An antibody Fv against a bacterial plasmid stabilization protein

The starting design is an antibody Fv whose heavy chain (HC) makes most of the contact with its target, a bacterial plasmid stabilization protein, with support from the light chain (LC). All structures and binding effects described here are predicted by computation, and none is measured.

Target: MYELRYLEQAKTDLLRIKRYIAKESGSNDVALQYTKKLRQQCQKLAELPGTMGRARPELMEGVRSFPHGNYVILFRYIDSVLEIISIIEGHRDIEELFRQ

Starting design: VH: QVQLVQSGAEVKKPGSSVKVSCKASGGSSRSSLVSWVRQAPGQGLEYLGWILTGKDFFKYNEKFKGRVTITADKSTSTAYMELSSLRSEDTAVYYCARSFYSDDDDLEVLRYWGQGTMVTVSS VL: DVVMTQSPLSLPVTLGQPASISCRSSQSLVYSDGDNLLYWFQQRPGQSPRRLIYKASNRDSGVPDRFSGSGSGTDFTLKISRVEAEDVGVYYCMQQVTSIATFGQGTKLEIK

The two are predicted to dock like this:
């Protein structure tokens, strides 16, 4: 089990994503539920073995990525900590998130 | 499709700075790395560094760490490379290149290149 | 640092004949997912570099099938089965096992 830690960029990213989804969906509740699921995915990464996701040597040693919907979680395992570095937009059109 | 257009040639004096721009059209809404690579006349390719577009996340080649700054403005799809304390040995063509993440989240390493910007440093 | 060494540095070839370029790295380019993070670029006279081969052996779209890449670990080869006049230029290998990539010295291909 790793201790979960969000770097400052990741905290900023979560706020930006929440604001974007609230605006595009017209619902603060949809935005809250989406970002809650993102945080839950980060927690799952911290609870599992330290080889989850795809390695990202282009970014830095030890950095990995894990997809979640139209977003990609960038993280690394350092000692007993899982650091969430950033959450970036994937290649998909984000508007598809709202076509359920 | 994806095109990268760089700013024009520059002639600089030793000790000054240069800032080269690289504007993307097509595919620019996707997350990408913008890399800068230089080539001195008659020489090979040398990697300067990269930035992840839209983030404060970058890395510079240690050879240039104190002199190179790479930035990006996602709203204009433009990246910049600034090299300070110029020397004659900094005379080179400076290329930008972009690496996009594909549909399966794989990096298209240095897939798209700008036309290059000649920077001449002379007394 | 990962040092990339190409040979030969100069490669005169008769039109229609095969060409072979070697690239050796100072450390293994096999990454944690099993991929060889080795790339080949072509730079024609007066042009920007163009990617030919990614992950050691995969040809980019639009690259003629006379180009092929092979090898693993520390030793890699780019082959041109039949050299054409348009193949004149400088060829570079590059590694991406580190976030700051490094290139080989380049191999200048010329027609005899």
């Amino acid at each position: 089990m790793y201790e979960l830690r969000y770097l400052e960029q990741a905290k900023t990213d979560l706020l930006r994503i929440k604001r974007y989804i609230a605006k595009e969906s017209g619902s603060n509740d949809v935005a809250l539920q989406y970002t809650k699921k993102l945080r839950q995915q980060c927690q799952k990464l911290a609870e599992l073995p330290g080889t989850m996701g795809r390695a990202r040597p282009e970014l830095m040693e030890g950095v990995r990525s894990f997809p979640h919907g139209n977003y990609v979680i960038l993280f690394r395992y350092i000692d007993s900590v899982l650091e969430i570095i950033s959450i970036i937009e994937g290649h998909r059109d984000i508007e598809e998130l709202f076509r359920q | 499709q994806v095109q990268l257009v760089q700013s024009g040639a520059e002639v600089k004096k030793p000790g000054s700075s240069v800032k080269v721009s690289c504007k993307a059209s097509g595919g620019s809404s996707r997350s990408s790395l913008v890399s800068w690579v230089r080539q001195a006349p008659g020489q090979g390719l040398e990697y300067l560094g990269w930035i992840l577009t839209g983030k404060d996340f970058f890395k510079y080649n240690e050879k240039f760490k104190g002199r190179v700054t790479i930035t990006a403005d996602k709203s204009t799809s433009t990246a910049y490379m600034e090299l300070s304390s110029l020397r004659s040995e900094d005379t080179a063509v400076y290329y930008c290149a972009r690496s996009f993440y594909s549909d399966d989240d794989d990096l298209e390493v240095l897939r798209y290149w700008g036309q290059g910007t000649m920077v001449t440093v002379s007394s | 640092d990962v040092v990339m060494t190409q040979s030969p540095l100069s490669l005169p070839v008769t039109l229609g004949q095969p060409a072979s370029i070697s690239c050796r790295s100072s450390q293994s380019l096999v990454y944690s997912d099993g991929d060889n993070l080795l790339y080949w670029f072509q730079q024609r006279p007066g042009q920007s570099p163009r990617r030919l081969i990614y992950k050691a052996s995969n040809r980019d779209s639009g690259v003629p099938d006379r180009f092929s890449g092979s090898g693993s670990g520390t030793d890699f080869t780019l082959k041109i089965s039949r050299v054409e006049a348009e193949d004149v230029g400088v060829y570079y290998c590059m590694q991406q096992v580190t976030s700051i990539a490094t290139f080989g010295q380049g191999t200048k291909l010329e027609i005899k």

Residues are numbered sequentially along each chain. The acidic CDR-H3 loop meets target Arg54, Arg56 and His91. HC Leu33, Trp50 and Phe57 gather around target Leu59, while HC Lys55 reaches Asp13 on a target helix. The LC lies along the target loop from Ala55 to Leu59. Each trial is made from, and compared with, the best design so far, called the baseline.

Trial 1. HC Y101L replaces a CDR-H3 tyrosine that rests against target Arg56 and hydrogen-bonds to Glu58. Predicted binding is about the same, and the baseline stands. Leucine gives up the hydrogen bond but touches target Arg56, Leu59 and Ile88, so added nonpolar contact may offset the polar loss.

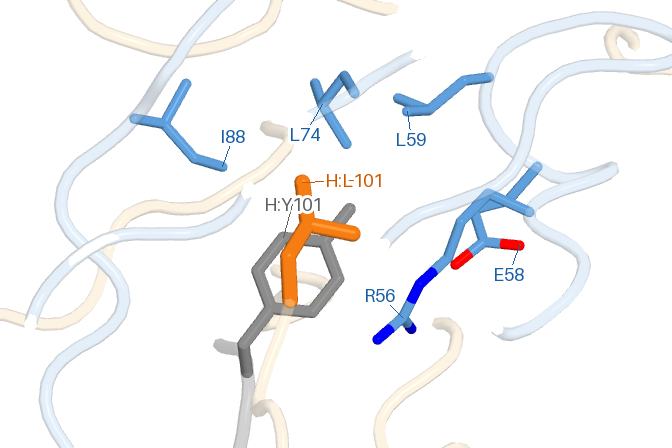
HC Y101L, with the old side chain in gray, the new one in orange, and target Arg56, Glu58, Leu59 and Ile88 in blue. The close-ups each come from a single predicted structure, whose polar contacts are dashed; the text goes by what most predictions agree on, which may be fewer bonds.

Trial 2. HC D105N neutralizes a CDR-H3 aspartate that forms a salt bridge with target Arg56, hydrogen-bonds to Ser65, and bonds through its backbone to Arg54 and Arg56. The substitution has little predicted effect on binding and is not kept. Asparagine preserves the hydrogen bonds, trades the salt bridge for another, and touches target Pro67. The charge appears dispensable here.

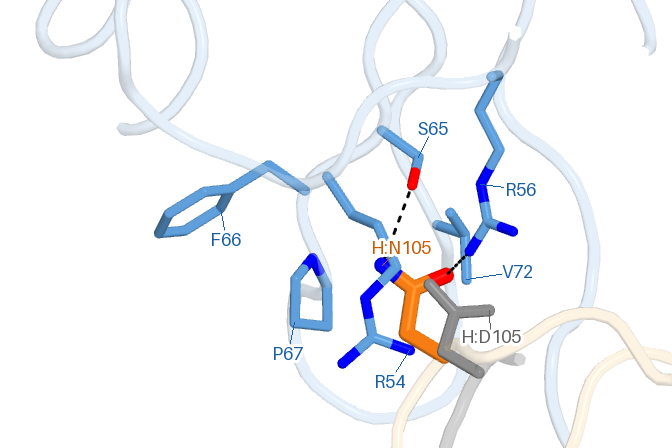
HC D105N beside target Arg54, Arg56, Ser65 and Pro67.

Trial 3. HC D105G removes the side chain that engages target Arg56 and Ser65, while LC T98Q lengthens a CDR-L3 residue that only grazes target Pro57. Together they leave predicted binding essentially unchanged, and neither is retained. The Fv shifts, with the glycine backbone bonding to target Arg56 and Ser65 and the glutamine still peripheral. A new backbone hydrogen bond between HC Tyr101 and target His91 may help compensate for the missing side chain.

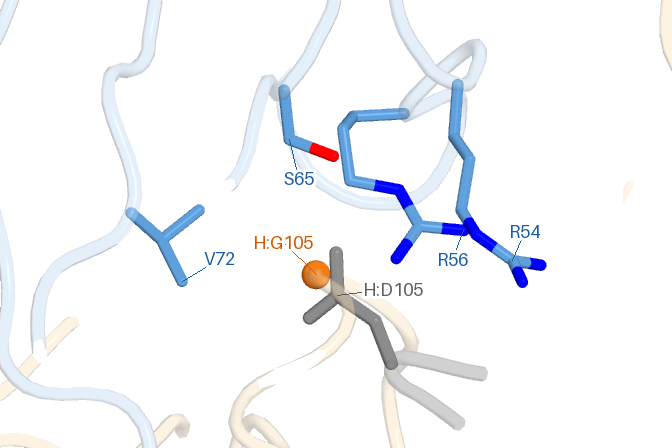
HC D105G with target Arg54, Arg56, Ser65 and Val72.

Trial 4. HC D103G alters a CDR-H3 residue that lies against target His91 and bonds to it through the backbone. It comes with LC S99G, at a CDR-L3 serine that touches target Glu58 and Leu59 and shares a backbone hydrogen bond with Pro57. The pair is predicted to weaken binding and is dropped. No reliable bound arrangement emerges. Glycines may loosen both loops, but their separate effects are unknown.

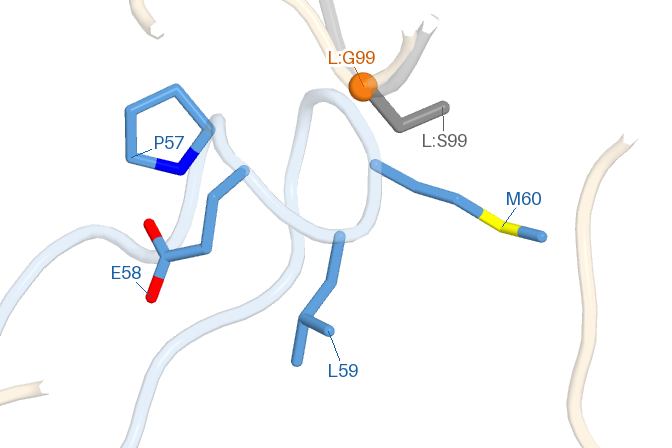
LC S99G beside target Pro57, Glu58, Leu59 and Met60.

Trial 5. HC L33E changes a CDR-H1 leucine touching target Glu58 and Leu59, and HC F57L changes a CDR-H2 phenylalanine seated against target Leu59, Met60 and Ile85. Binding is predicted to weaken greatly, so both original residues stay. The variant cannot be placed with confidence. A carboxylate near target Glu58 could be repelled, and leucine could cover the hydrophobic patch less fully than a ring; either or both may be responsible.

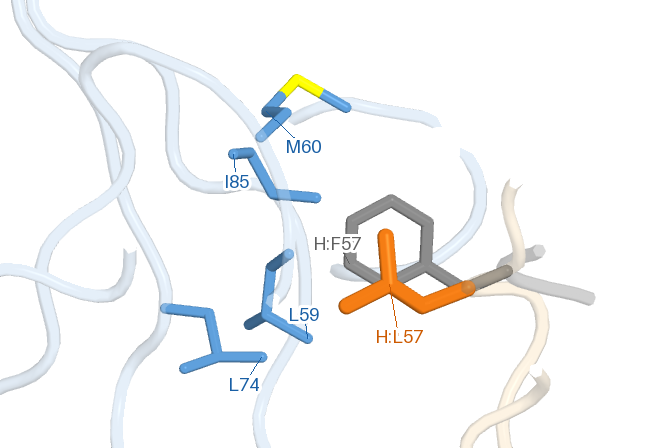
HC F57L, with the variant laid onto the earlier design's pose, near target Leu59, Met60, Leu74 and Ile85.

Trial 6. LC S99I puts a branched hydrocarbon in place of the serine adjoining target Pro57, Glu58 and Leu59. This substitution is predicted to weaken binding, and serine remains. The new contacts are uncertain, but the site plausibly suits a small polar residue that lets the two backbones approach closely.

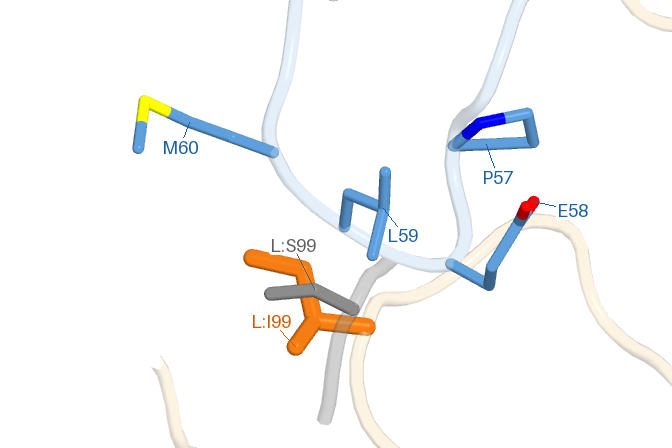
LC S99I with the target loop from Pro57 to Met60.

Trial 7. HC K55L replaces a CDR-H2 lysine that forms a salt bridge with target Asp13, bonds to the Ile87 backbone and touches Ile88, although it lies near the like charge of Arg16. Weaker binding is predicted, and the baseline holds. The bound geometry is unresolved. Leucine can make neither polar interaction, which probably costs more than relief from repulsion returns.

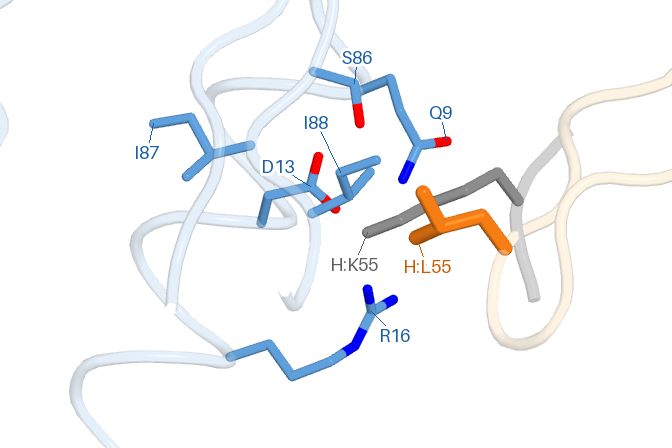
HC K55L among target Asp13, Arg16, Ile87 and Ile88.

Trial 8. HC W50V shrinks the CDR-H2 tryptophan that leans on target Leu59. The change is predicted to weaken binding and is set aside. There is no dependable model of the new contacts, though valine is probably too short to cover the leucine as the broad indole ring does.

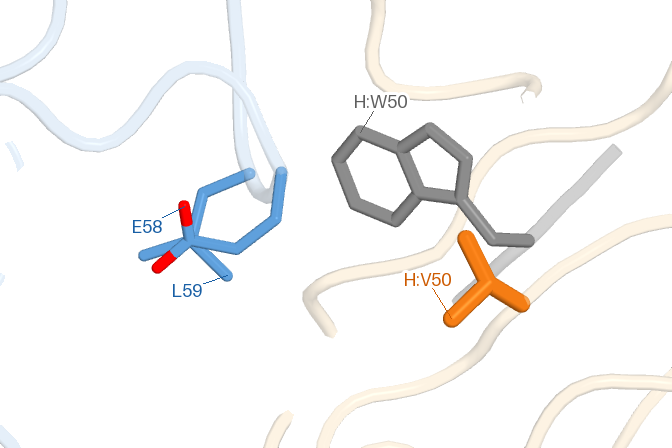
HC W50V next to target Glu58 and Leu59.

Trial 9. HC K55Y exchanges the lysine paired with target Asp13 for an aromatic residue, while HC D103S shortens the aspartate against target His91. In combination they are predicted to weaken binding, and neither is carried forward. Loss of the salt bridge could contribute, but without a trustworthy structure the cause remains open.

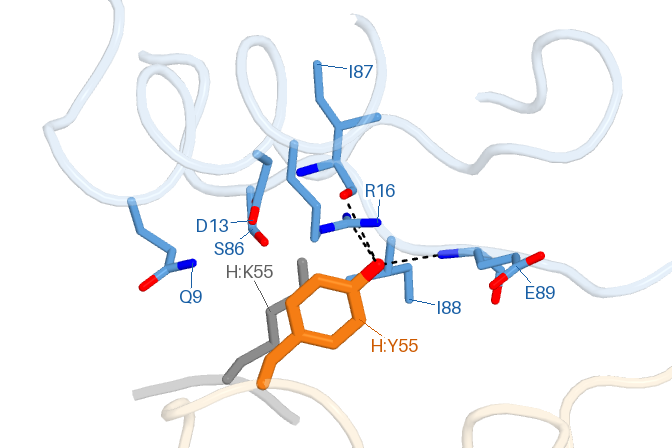
HC K55Y with target Gln9, Asp13, Arg16 and Ile88.

Trial 10. HC K55Y now comes with HC D103A, again replacing the partners of target Asp13 and His91. Predicted binding is about level with the baseline, which stays. Tyrosine lies against target Gln9, Asp13 and Ile88 and hydrogen-bonds to Arg16. Alanine shares a backbone hydrogen bond with target His91 and touches Arg92. Only HC position 103 distinguishes this variant from the preceding one, suggesting that alanine suits it better than serine, at least alongside the tyrosine.

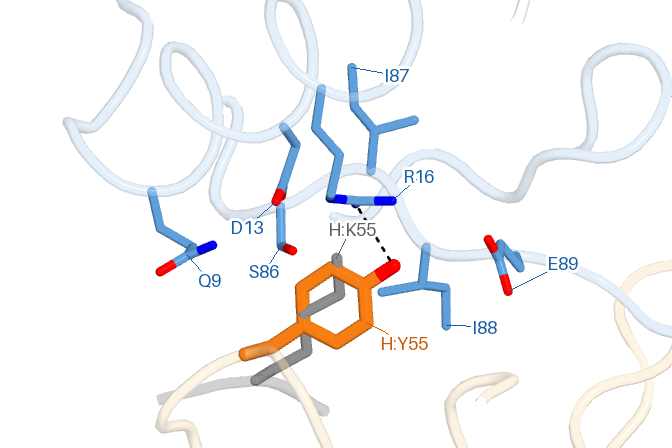
HC K55Y near target Gln9, Asp13, Arg16 and the strand from Ser86 to Glu89.

Trial 11. HC S102H enlarges a CDR-H3 serine that just brushes target His91, and LC S99K replaces the serine against target Pro57, Glu58 and Leu59. The prediction is for weaker binding, so both serines remain. No bound position is well defined. Lysine may fit poorly at LC position 99, in keeping with the other replacements there, but the histidine could also contribute.

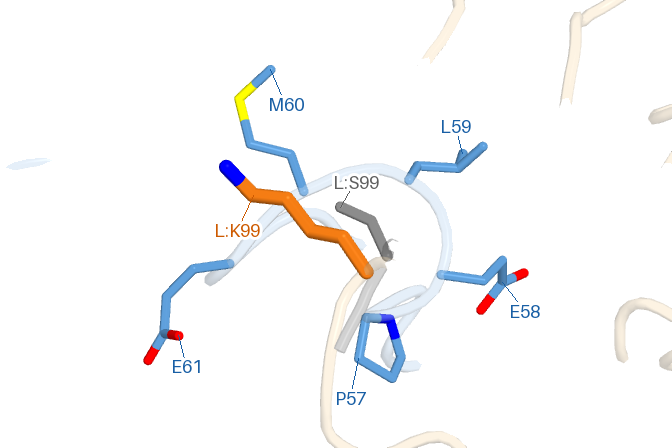
LC S99K alongside the target loop from Pro57 to Glu61.

Trial 12. HC D103T substitutes a neutral, branched residue for the aspartate that contacts target His91. It is predicted to strengthen binding greatly and becomes the baseline. The Fv repositions, and threonine fits against target Gly90, His91 and Arg92. HC Arg30 gains contact with target Glu89, and HC Lys55 with target Gln9 and Ser86, while HC Leu33 leaves target Glu58 and Leu59 and HC Ser31 loses its hydrogen bond. Broader packing on the His91 loop and the accompanying shift are likely explanations.

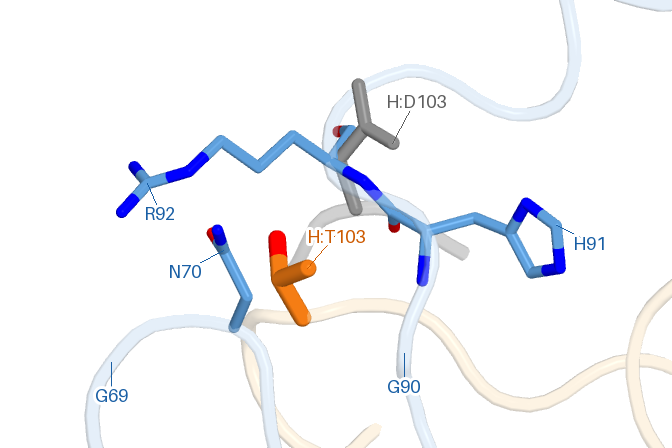
HC D103T, with the old binder laid onto the new pose, beside target Gly90, His91 and Arg92.

Trial 13. HC K55R replaces the lysine now engaging target Gln9, Asp13 and Ser86, and HC T103G removes the side chain against target Gly90, His91 and Arg92. These substitutions are predicted to weaken binding and are not adopted. Arginine maintains the lysine's contacts, stays near target Arg16 and adds Ile87 and Ile88, whereas glycine scarcely reaches His91. Lost threonine packing may matter, but a cost from the bulkier arginine cannot be excluded.

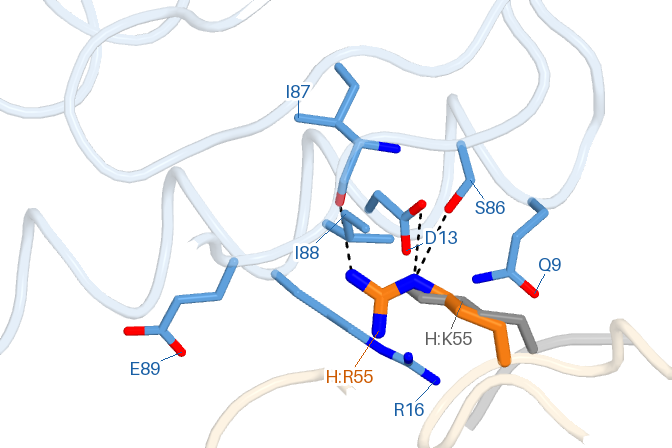
HC K55R among target Gln9, Asp13, Arg16, Ser86, Ile87 and Ile88.

Trial 14. HC S102T modifies a serine in marginal contact with target Val72, Gly90 and His91. HC D105L replaces the aspartate that bonds to target Arg54, Arg56 and Ser65 and touches Pro67. Binding is predicted to weaken, leaving the baseline in place. Threonine settles against target His91, but leucine finds no stable partner, and LC Asp33 loses a salt bridge with target Arg54. Disruption of this polar network is a plausible cause, although neither substitution is tested alone.

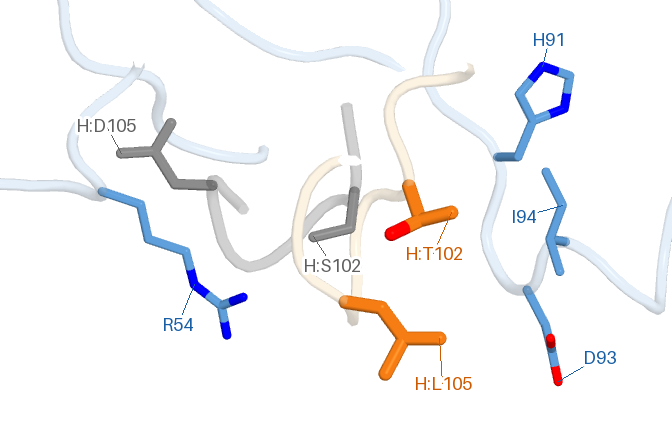
HC D105L and S102T, with the old binder laid onto the new pose, near target Arg54, His91, Asp93 and Ile94.

Trial 15. HC Y101F removes the hydroxyl from a tyrosine that hydrogen-bonds to target Glu58, touches Arg56 and Ile88, and pairs its backbone with that of His91. No appreciable change in binding is predicted, and tyrosine stays. Phenylalanine loses the Glu58 bond, keeps the other contacts and adds target Val72 and Leu74. As with leucine at this position, hydrophobic packing seems able to make up for the hydroxyl.

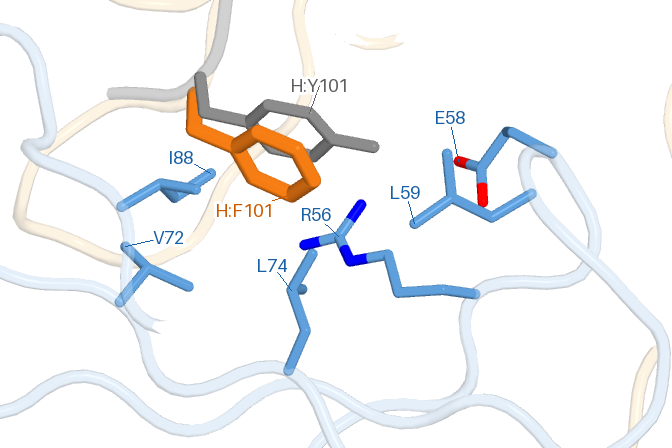
HC Y101F with target Arg56, Glu58, Val72, Leu74 and Ile88.

Trial 16. HC T103G removes the threonine against target Gly90, His91 and Arg92, while HC E108N neutralizes a CDR-H3 glutamate touching target Ile94. The pair is predicted to strengthen binding and becomes the baseline. Glycine now lies lightly against target Arg54, Arg56, Ser65, Pro67 and Val72, and asparagine still touches Ile94. HC Asp105 loses its salt bridge and its bond to target Ser65, but HC Gln1 and Val2 gain hydrogen bonds to the backbones of target Arg99 and Leu97, respectively. Glycine may let the loop rearrange, and removing a negative charge may ease the approach to target Glu95; neither substitution can be credited alone.

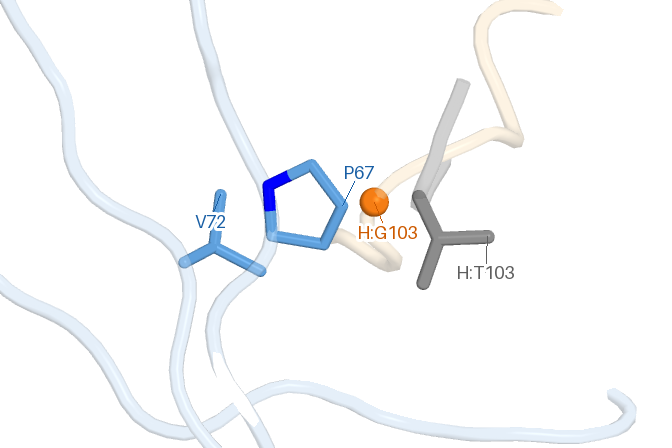
HC T103G, with the old binder laid onto the new pose, near target Pro67 and Val72.

The best design overall is that of trial 16, which differs from the start by HC D103G and E108N. It is predicted to bind far more strongly than the starting design, and its modelled interface carries moderate confidence.

Final design: VH: QVQLVQSGAEVKKPGSSVKVSCKASGGSSRSSLVSWVRQAPGQGLEYLGWILTGKDFFKYNEKFKGRVTITADKSTSTAYMELSSLRSEDTAVYYCARSFYSGDDDLNVLRYWGQGTMVTVSS VL: DVVMTQSPLSLPVTLGQPASISCRSSQSLVYSDGDNLLYWFQQRPGQSPRRLIYKASNRDSGVPDRFSGSGSGTDFTLKISRVEAEDVGVYYCMQQVTSIATFGQGTKLEIK

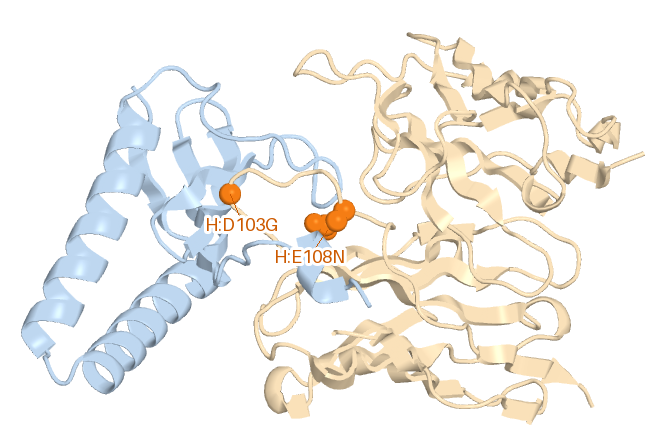
The whole final complex, with the target in pale blue, the binder in pale orange, and the changes from the start, HC D103G and E108N, as orange spheres.

The predictions favor a binder that covers the target's hydrophobic patch at Leu59, Met60 and Ile85 with large aromatic residues, HC Trp50 and Phe57, and keeps the small, polar LC Ser99 beside it. HC position 55 appears to need a side chain capable of polar bonds near target Asp13 and Arg16: lysine serves, and tyrosine is tolerated in one pairing. HC position 101 accepts tyrosine, phenylalanine or leucine, suggesting that packing matters most. Facing target Arg54 and Arg56, HC Asp106 supplies a salt bridge, while hydrogen bonding seems more important than charge at HC position 105.

The predicted gains come from making selected CDR-H3 acids neutral, with threonine at HC position 103, or glycine there together with HC Asn108. In the latter arrangement, HC Val2, Phe100, Arg111 and Tyr112 also engage the target helix from Ile94 to Phe98. The predictions disfavor valine at HC position 50, leucine at HC position 55 and isoleucine at LC position 99. On the less direct evidence of paired substitutions, they also caution against an acid at HC position 33, loss of the ring at HC position 57, leucine at HC position 105, and glycine or lysine at LC position 99.